Q: The target is a MOSC domain-containing protein from Dermatophilaceae: MSEQAQGPVVVTVAIYPTKGEAGQTLDAADIEAQGLAGDRRKKRPVHLVGAGETPETTRANLFLDLTDDQLGALLEHTVRVGDAALFISERPTGCPGVYAVVAESGRVAVGDHLTILPGSPA

The starting design is a 70-residue minibinder: SLKVDVEVDGDRVRVRYESGEILLEAKETYGYWVALSRIRDKEDREWTLYVIYREKDGEPRLRVFLERLR

Modelled complex:
């Protein structure tokens, strides 16, 4: 029995190899320090968005089944998504979601869950 | 939970915990220094330690996370 009702799920993984062109949805992608493999280089390596977004509405990389407010609550936390660990670093200006930097490289797939890593006391 | 004490200086990270000390090399990525290591405590539990920090005038932003592996 799986107790997974608490963790958000990756619904869509997308990359945008060419600026201004339609993106590609993937079953899985490797996340590296510079971002998702096959994605064009950007100033922020990973963009995560919540429910209600698609690659056509926001050119983000990871689409999760949680609200934008819940996603924003992850600021300054590190999350595990598949084999990757992402530090949620900032809110974009003028679009939904959050940006992250890569704390640990790894593969992410549709159906993976996001979990919040506990912080150590300062 | 595992108590850790972390000191940072550029690409150098010193981690002290109940039974050991680790020196790590951090890598700079998109304005942050990031390091990780696997550590084992006295109760034979395995953890991955993540250290993320920004070097900033008068405002150190150091975050430490632990993930239990076993």
């Amino acid at each position: 029995m799986s107790e997974q009702a608490q963790g958000p799920v990756v619904v869509t993984v997308a990359i945008y190899p060419t600026k201004g062109e339609a993106g590609q949805t993937l079953d899985a992608a490797d996340i590296e320090a510079q971002g998702l493999a096959g994605d064009r280089r950007k100033k922020r390596p990973v963009h995560l968005v919540g429910a209600g977004e698609t690659p056509e509405t926001t050119r983000a990389n990871l689409f999760l089944d949680l609200t934008d407010d819940q996603l924003g609550a992850l600021l300054e936390h590190t999350v595990r998504v598949g084999d990757a660990a992402l530090f949620i670093s900032e809110r974009p200006t003028g679009c939904p979601g959050v940006y992250a930097v890569v704390a640990e490289s790894g593969r992410v797939a549709v159906g993976d869950h996001l979990t919040i890593l506990p912080g150590s006391p300062a | 939970s595992l108590k850790v004490d972390v000191e940072v200086d550029g690409d150098r990270v010193r981690v002290r915990y109940e039974s050991g000390e680790i020196l790590l090399e951090a890598k700079e990525t998109y304005g942050y220094w990031v390091a990780l290591s696997r550590i084992r405590d006295k109760e034979d539990r395995e953890w991955t330690l993540y250290v993320i920090y920004r070097e900033k005038d008068g405002e150190p932003r150091l975050r430490v996370f632990l993930e239990r592996l076993r």

Where do they meet?

A: The binder's sheet covers target strands around Phe87 and Ala103, flanked by Glu76 and Arg80, and pairs with the target's backbone at Pro118 and Ser120. All structures and outcomes here are computed predictions, untested by experiment.

Q: Assess whether Lys3 to Arg and Arg63 to Tyr damage binding. Binder Lys3 has no lasting contact; Arg63 salt-bridges target Glu76 and touches Phe87.

A: They don't; predicted binding improves, making this the baseline. Tyr63 hydrogen-bonds to Glu76 and rests against it and Phe87. Arg3 makes no lasting contact, so the ring probably explains the gain.

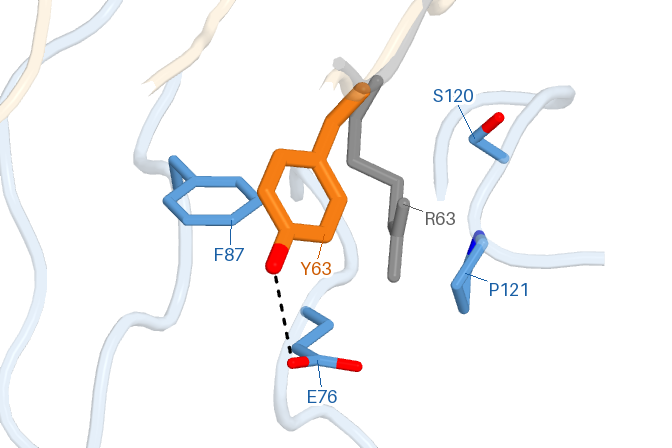
Arg63 to Tyr (old side chain gray, new orange) near target Glu76 and Phe87 (blue). Each close-up shows one of several predicted models, with close polar atoms joined by dashes; only those that persist from model to model count as bonds in the text.

Q: Before I order Thr29 to Tyr and Tyr63 to Lys, do they hurt? Thr29 grazes target Ala33 and Val101; Tyr63 holds Glu76 and Phe87.

A: Yes, predicted binding suffers greatly. Tyr29 meets Ala33 and Lys63 salt-bridges Glu76, but charge may be a poor substitute for the ring.

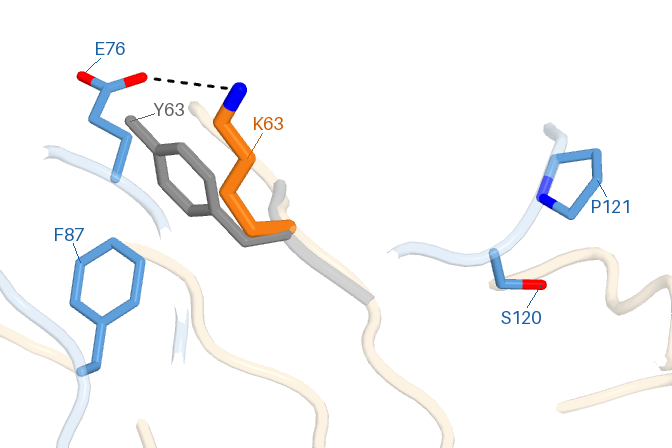
Tyr63 to Lys near target Glu76 and Phe87.

Q: Does the binder attach better with Ile52 to Met and Arg61 to Trp? Ile52 touches target Phe87; Arg61 salt-bridges Glu76.

A: No, it is predicted to attach far less well. No reliable placement emerges to explain why.

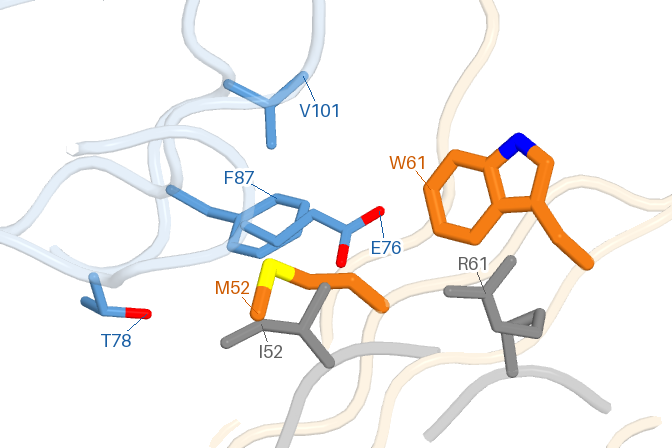
Ile52 to Met and Arg61 to Trp near target Glu76 and Phe87.

Q: What follows from Val34 to Ile, Tyr50 to Thr, Phe65 to Tyr and Glu67 to Asn? Their target partners include Ala103, Glu104, Phe87 and Arg80, respectively.

A: Modelled binding becomes much weaker, with no convincing complex. No single change can be blamed.

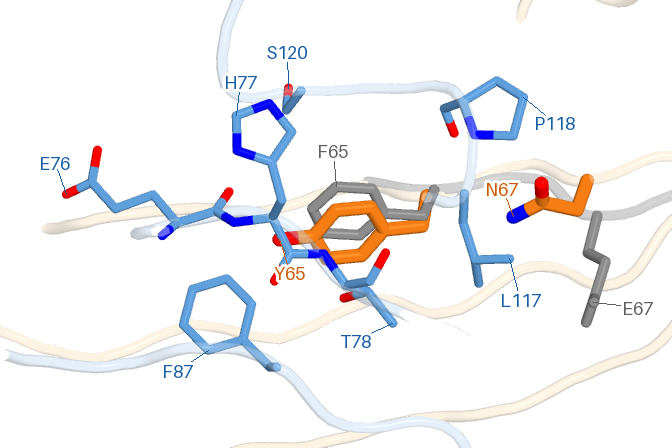
Phe65 to Tyr and Glu67 to Asn, overlaid on the baseline's pose, near target Phe87 and Leu117.

Q: Do Arg61 to Leu and Phe65 to Asp improve binding? Arg61 pairs with target Glu76; Phe65 nestles among His77, Thr78, Phe87 and Leu117.

A: No, predicted binding is far worse. Leu61 loses the salt bridge, and Asp65 keeps only Thr78, with a hydrogen bond. A carboxylate probably suits this largely nonpolar patch poorly.

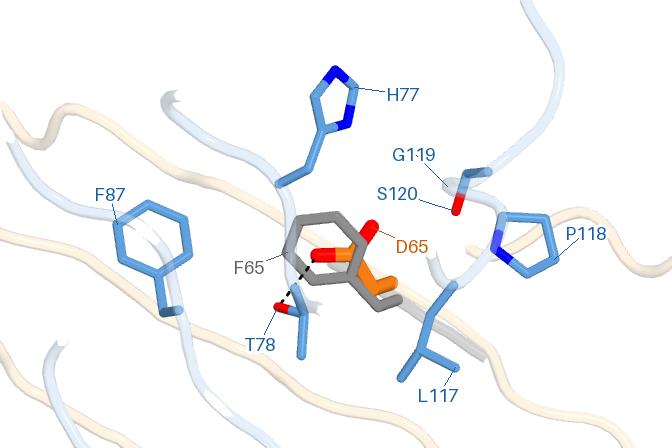
Phe65 to Asp near target Thr78, Phe87 and Leu117.

Q: What happens with Tyr32 to Leu, Leu62 to Asp, Tyr63 to Met and Glu67 to Thr? Both tyrosines touch target Phe87, Leu62 brushes Ser120, and Glu67 salt-bridges Arg80.

A: Binding is expected to deteriorate sharply, and the placement is uncertain. Removing rings from around Phe87 may contribute.

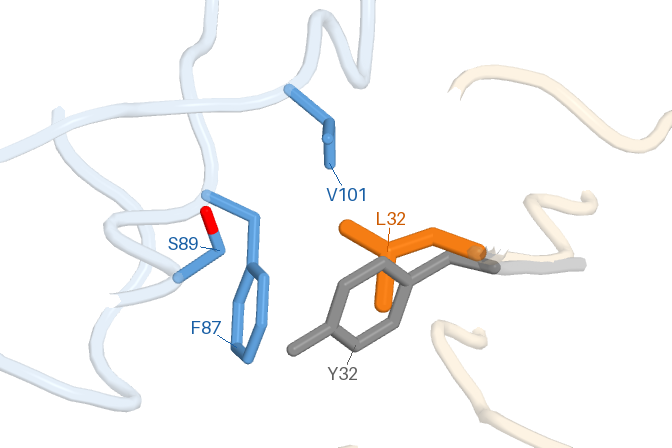
Tyr32 to Leu, overlaid on the baseline's pose, near target Phe87, Ser89 and Val101.

Q: Assess whether Tyr32 to Thr, Val34 to Tyr, Tyr50 to Arg and Glu67 to Val damage binding. Their target partners include Phe87, Ala103, Glu104 and Arg80, respectively.

A: They do; predicted binding suffers badly. Without a trustworthy complex, the cause stays open.

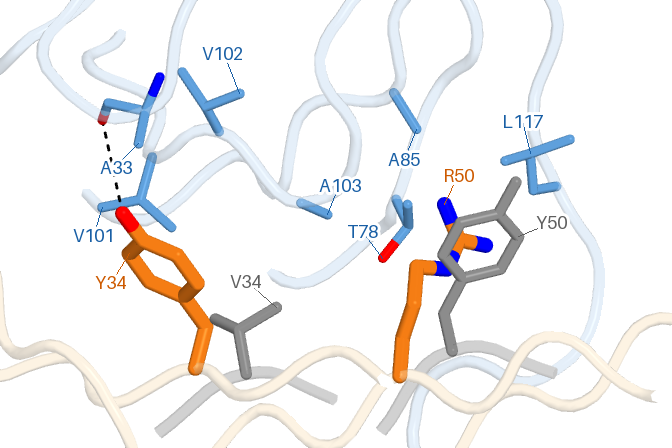
Tyr50 to Arg and Val34 to Tyr near target Ala85 and Ala103.

Q: Before I order Tyr30 to Glu, Arg38 to Lys and Phe65 to Tyr, do they hurt? Tyr30 touches target Gln34, Lys43 and Pro45, Arg38 nothing consistently, and Phe65 the Phe87 patch.

A: Yes, computed binding suffers greatly. Glu30 loses Gln34; Tyr65 hydrogen-bonds to target Glu76's backbone but leaves Phe87 and Leu117. Lost packing is the likely cost.

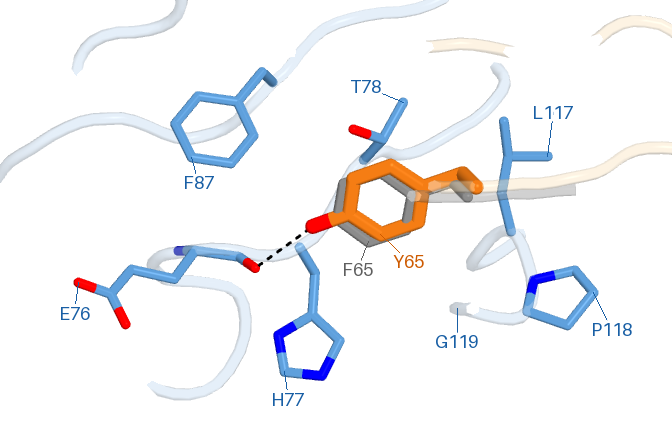
Phe65 to Tyr near target Glu76, Phe87 and Leu117.

Q: Does the binder attach better with Leu36 to Ile, Tyr50 to Phe and Arg70 to Asn? Leu36 touches target Glu104, Tyr50 hydrogen-bonds to Arg80 and Glu104, and Arg70 has no regular partner.

A: Yes, it is predicted to attach better, and this design becomes the baseline. Ile36 keeps Glu104, and Asn70 stays free. Phe50 gives up the hydrogen bonds and lies against target Ala85, Ala103 and Leu117, which may prefer a wholly nonpolar ring.

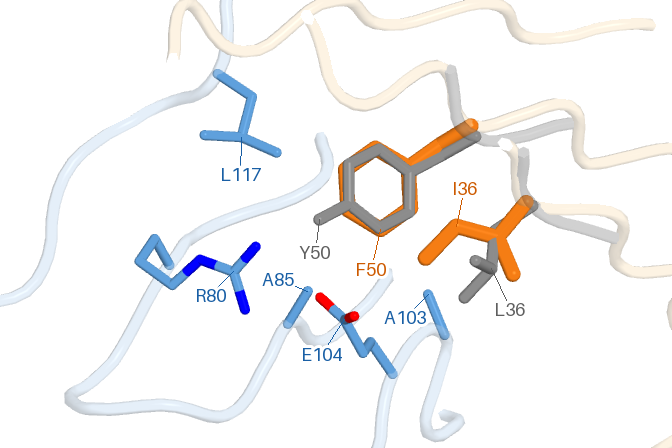
Tyr50 to Phe and Leu36 to Ile near target Ala85, Ala103 and Glu104.

Q: What consequence do Phe50 to Gln and Phe65 to Tyr have? Both rings touch target Leu117.

A: Predicted binding becomes much weaker, with no dependable placement. Added polarity on nonpolar surfaces may be responsible.

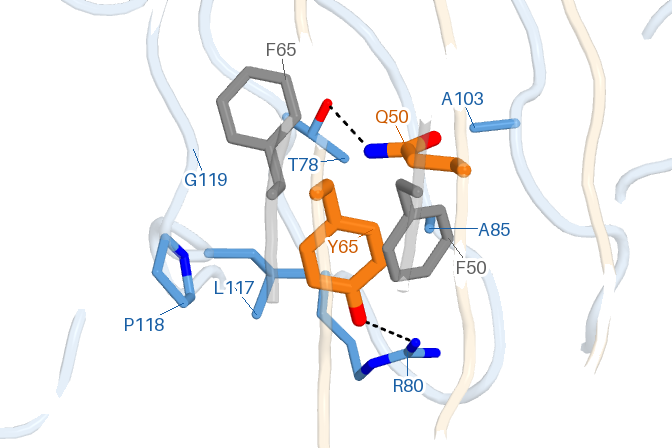
Phe65 to Tyr and Phe50 to Gln near target Thr78, Ala85 and Leu117.

Q: At those same contacts, do Phe50 to Val and Phe65 to Leu improve binding?

A: No, modelled binding is far worse and the arrangement unclear. Greasiness alone seems insufficient; smaller side chains may not cover what the rings do.

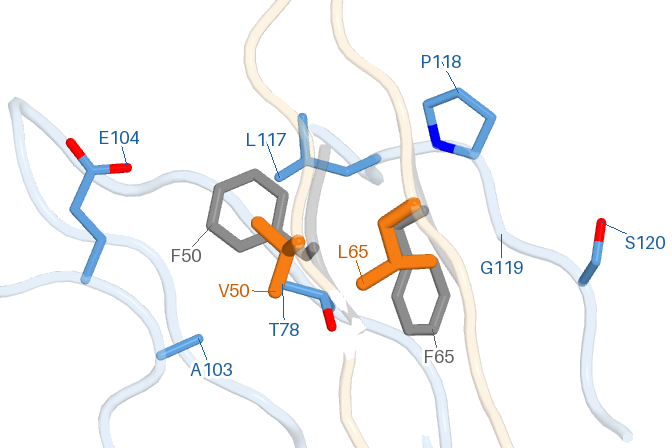
Phe65 to Leu and Phe50 to Val near target Thr78, Ala103 and Leu117.

Q: What happens with Ile36 to Phe, Phe65 to Tyr and Asn70 to Arg? Ile36 touches target Glu104, Phe65 the Phe87 patch, and Asn70 nothing steadily.

A: Binding is expected to deteriorate. Phe36 keeps Glu104, while Tyr65 retains the patch and hydrogen-bonds to target Glu76's backbone. The contacts don't clearly explain the loss, though burying a hydroxyl can be costly.

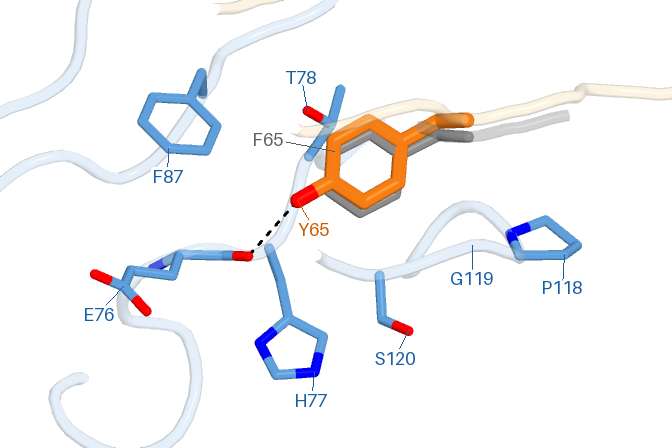
Phe65 to Tyr near target Glu76, His77 and Phe87.

Q: Assess whether Phe50 to Asn, Ile52 to Asp and Phe65 to Ser damage binding. Together the originals cover target Ala85, Phe87 and Leu117.

A: They do; predicted binding suffers severely, leaving no credible complex. Small polar groups probably strip the interface of its hydrophobic centre.

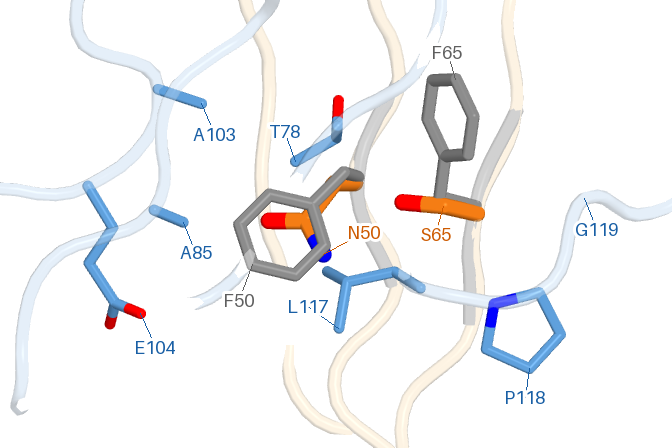
Phe65 to Ser and Phe50 to Asn, overlaid on the baseline's pose, near target Ala85 and Leu117.

Q: Before I order Asp5 to Glu, Thr29 to Gln, Trp47 to Tyr and Pro60 to Leu, do they hurt? Only Thr29 reaches the target, skimming Ala33, Val101 and Val102.

A: No, they are predicted to help, and all join the baseline. Gln29 skims the same residues and the others make no lasting contact, so the interface doesn't explain the gain.

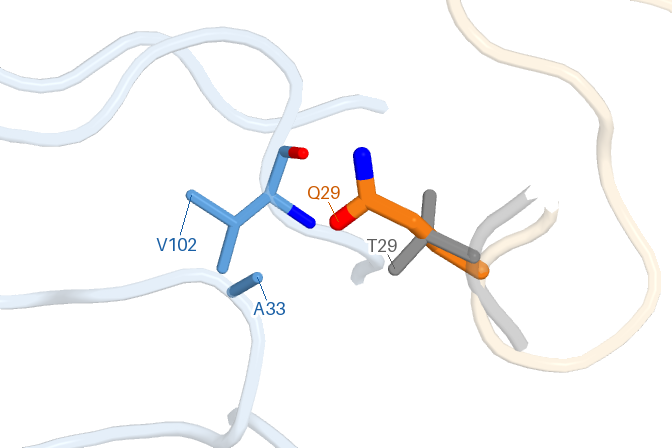
Thr29 to Gln near target Ala33 and Val102.

Q: Does the binder attach better with Tyr30 to Trp and Leu66 to Trp? Tyr30 rests on target Gln34, Lys43 and Pro45; Leu66 pairs backbones with Pro118 and touches Ser120.

A: No, it is predicted to attach less well. Trp30 hydrogen-bonds to Lys43's backbone and Trp66 keeps the pairing, but binder Tyr32 and Val64 lose packing against target Val101 and Ser120. The bulk may displace neighbouring contacts.

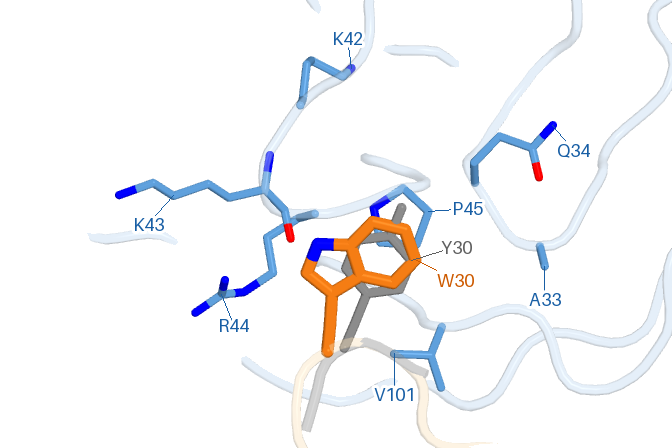
Tyr30 to Trp near target Gln34, Lys43 and Pro45.

Q: What follows from Phe50 to Trp and Glu67 to Gln? Phe50 covers target Ala85, Ala103 and Leu117; Glu67 salt-bridges Arg80.

A: Computed binding becomes much weaker. Trp50 hydrogen-bonds to Ala103's backbone, binder Val34 loses Ala103, and Gln67 holds Arg80 with just a hydrogen bond. Crowding, the lost charge or both could matter.

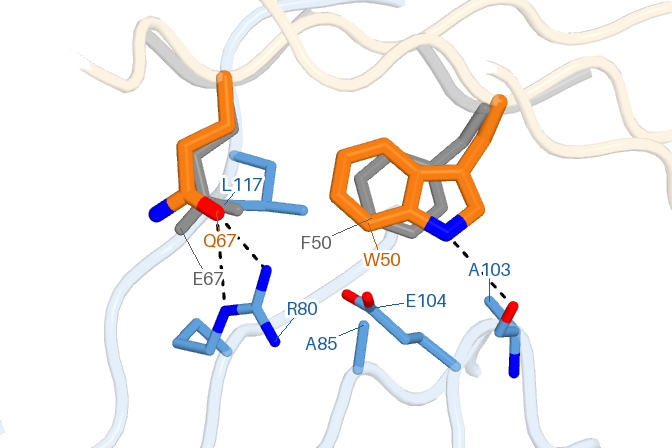
Phe50 to Trp and Glu67 to Gln near target Arg80 and Ala103.

Q: Do Tyr30 to Arg, Val34 to Ala and Tyr63 to Phe improve binding? Tyr30 touches the target's Lys43 loop and Val34 its Ala103; Tyr63 hydrogen-bonds to Glu76.

A: No, predicted binding is worse. Arg30 bonds to Lys43's backbone but approaches the like-charged target Arg44, Ala34 loses Ala103, and Phe63 lacks the hydrogen bond. Each could contribute.

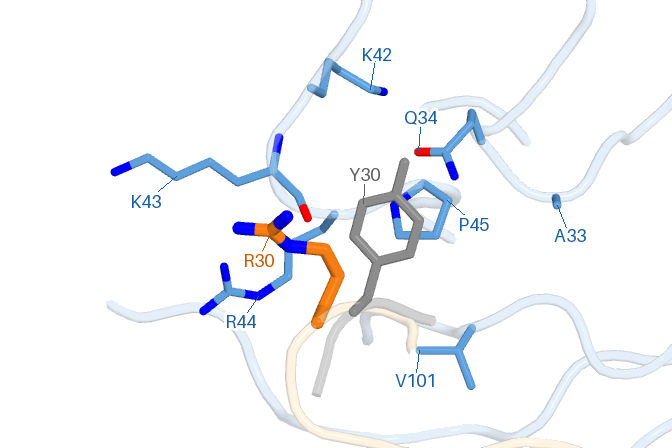
Tyr30 to Arg near target Lys43, Arg44 and Pro45.

Q: Which design is best overall?

A: The one carrying Arg3, Glu5, Gln29, Ile36, Tyr47, Phe50, Leu60, Tyr63 and Asn70. It is predicted to bind far better than the start, with a confidently modelled interface: SLRVEVEVDGDRVRVRYESGEILLEAKEQYGYWVAISRIRDKEDREYTLFVIYREKDGELRLYVFLERLN

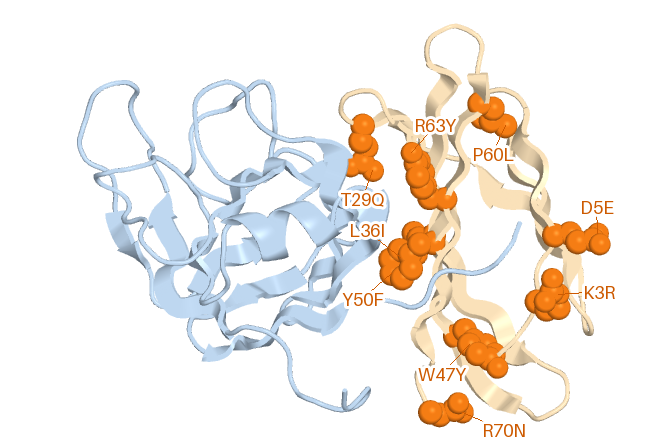
The final complex, target pale blue and binder pale orange, with side chains that differ from the start as orange spheres.

Q: What does this target want from a binder?

A: The predictions favor an aromatic sheet face, though changes come in groups, so individual roles are inferred. They favor phenylalanine at binder position 50, against target Ala85, Ala103 and Leu117, and at 65, against Thr78, Phe87 and Leu117. Binder Tyr32, Val34 and Ile52 extend that packing, and Tyr30 covers the target's Lys43 loop.

At the rim, they favor binder Tyr63, offering a ring to target Phe87 and a hydroxyl to Glu76, and complementary charges: binder Arg61 for target Glu76, and binder Glu67 for target Arg80. Binder Val64 and Leu66 supply the backbone pairing.

They disfavor smaller or more polar residues at 50 and 65, even tyrosine, along with tryptophan at the interface and the loss of either of those salt bridges. An extra hydrogen bond is no reason to give up a well-fitting ring.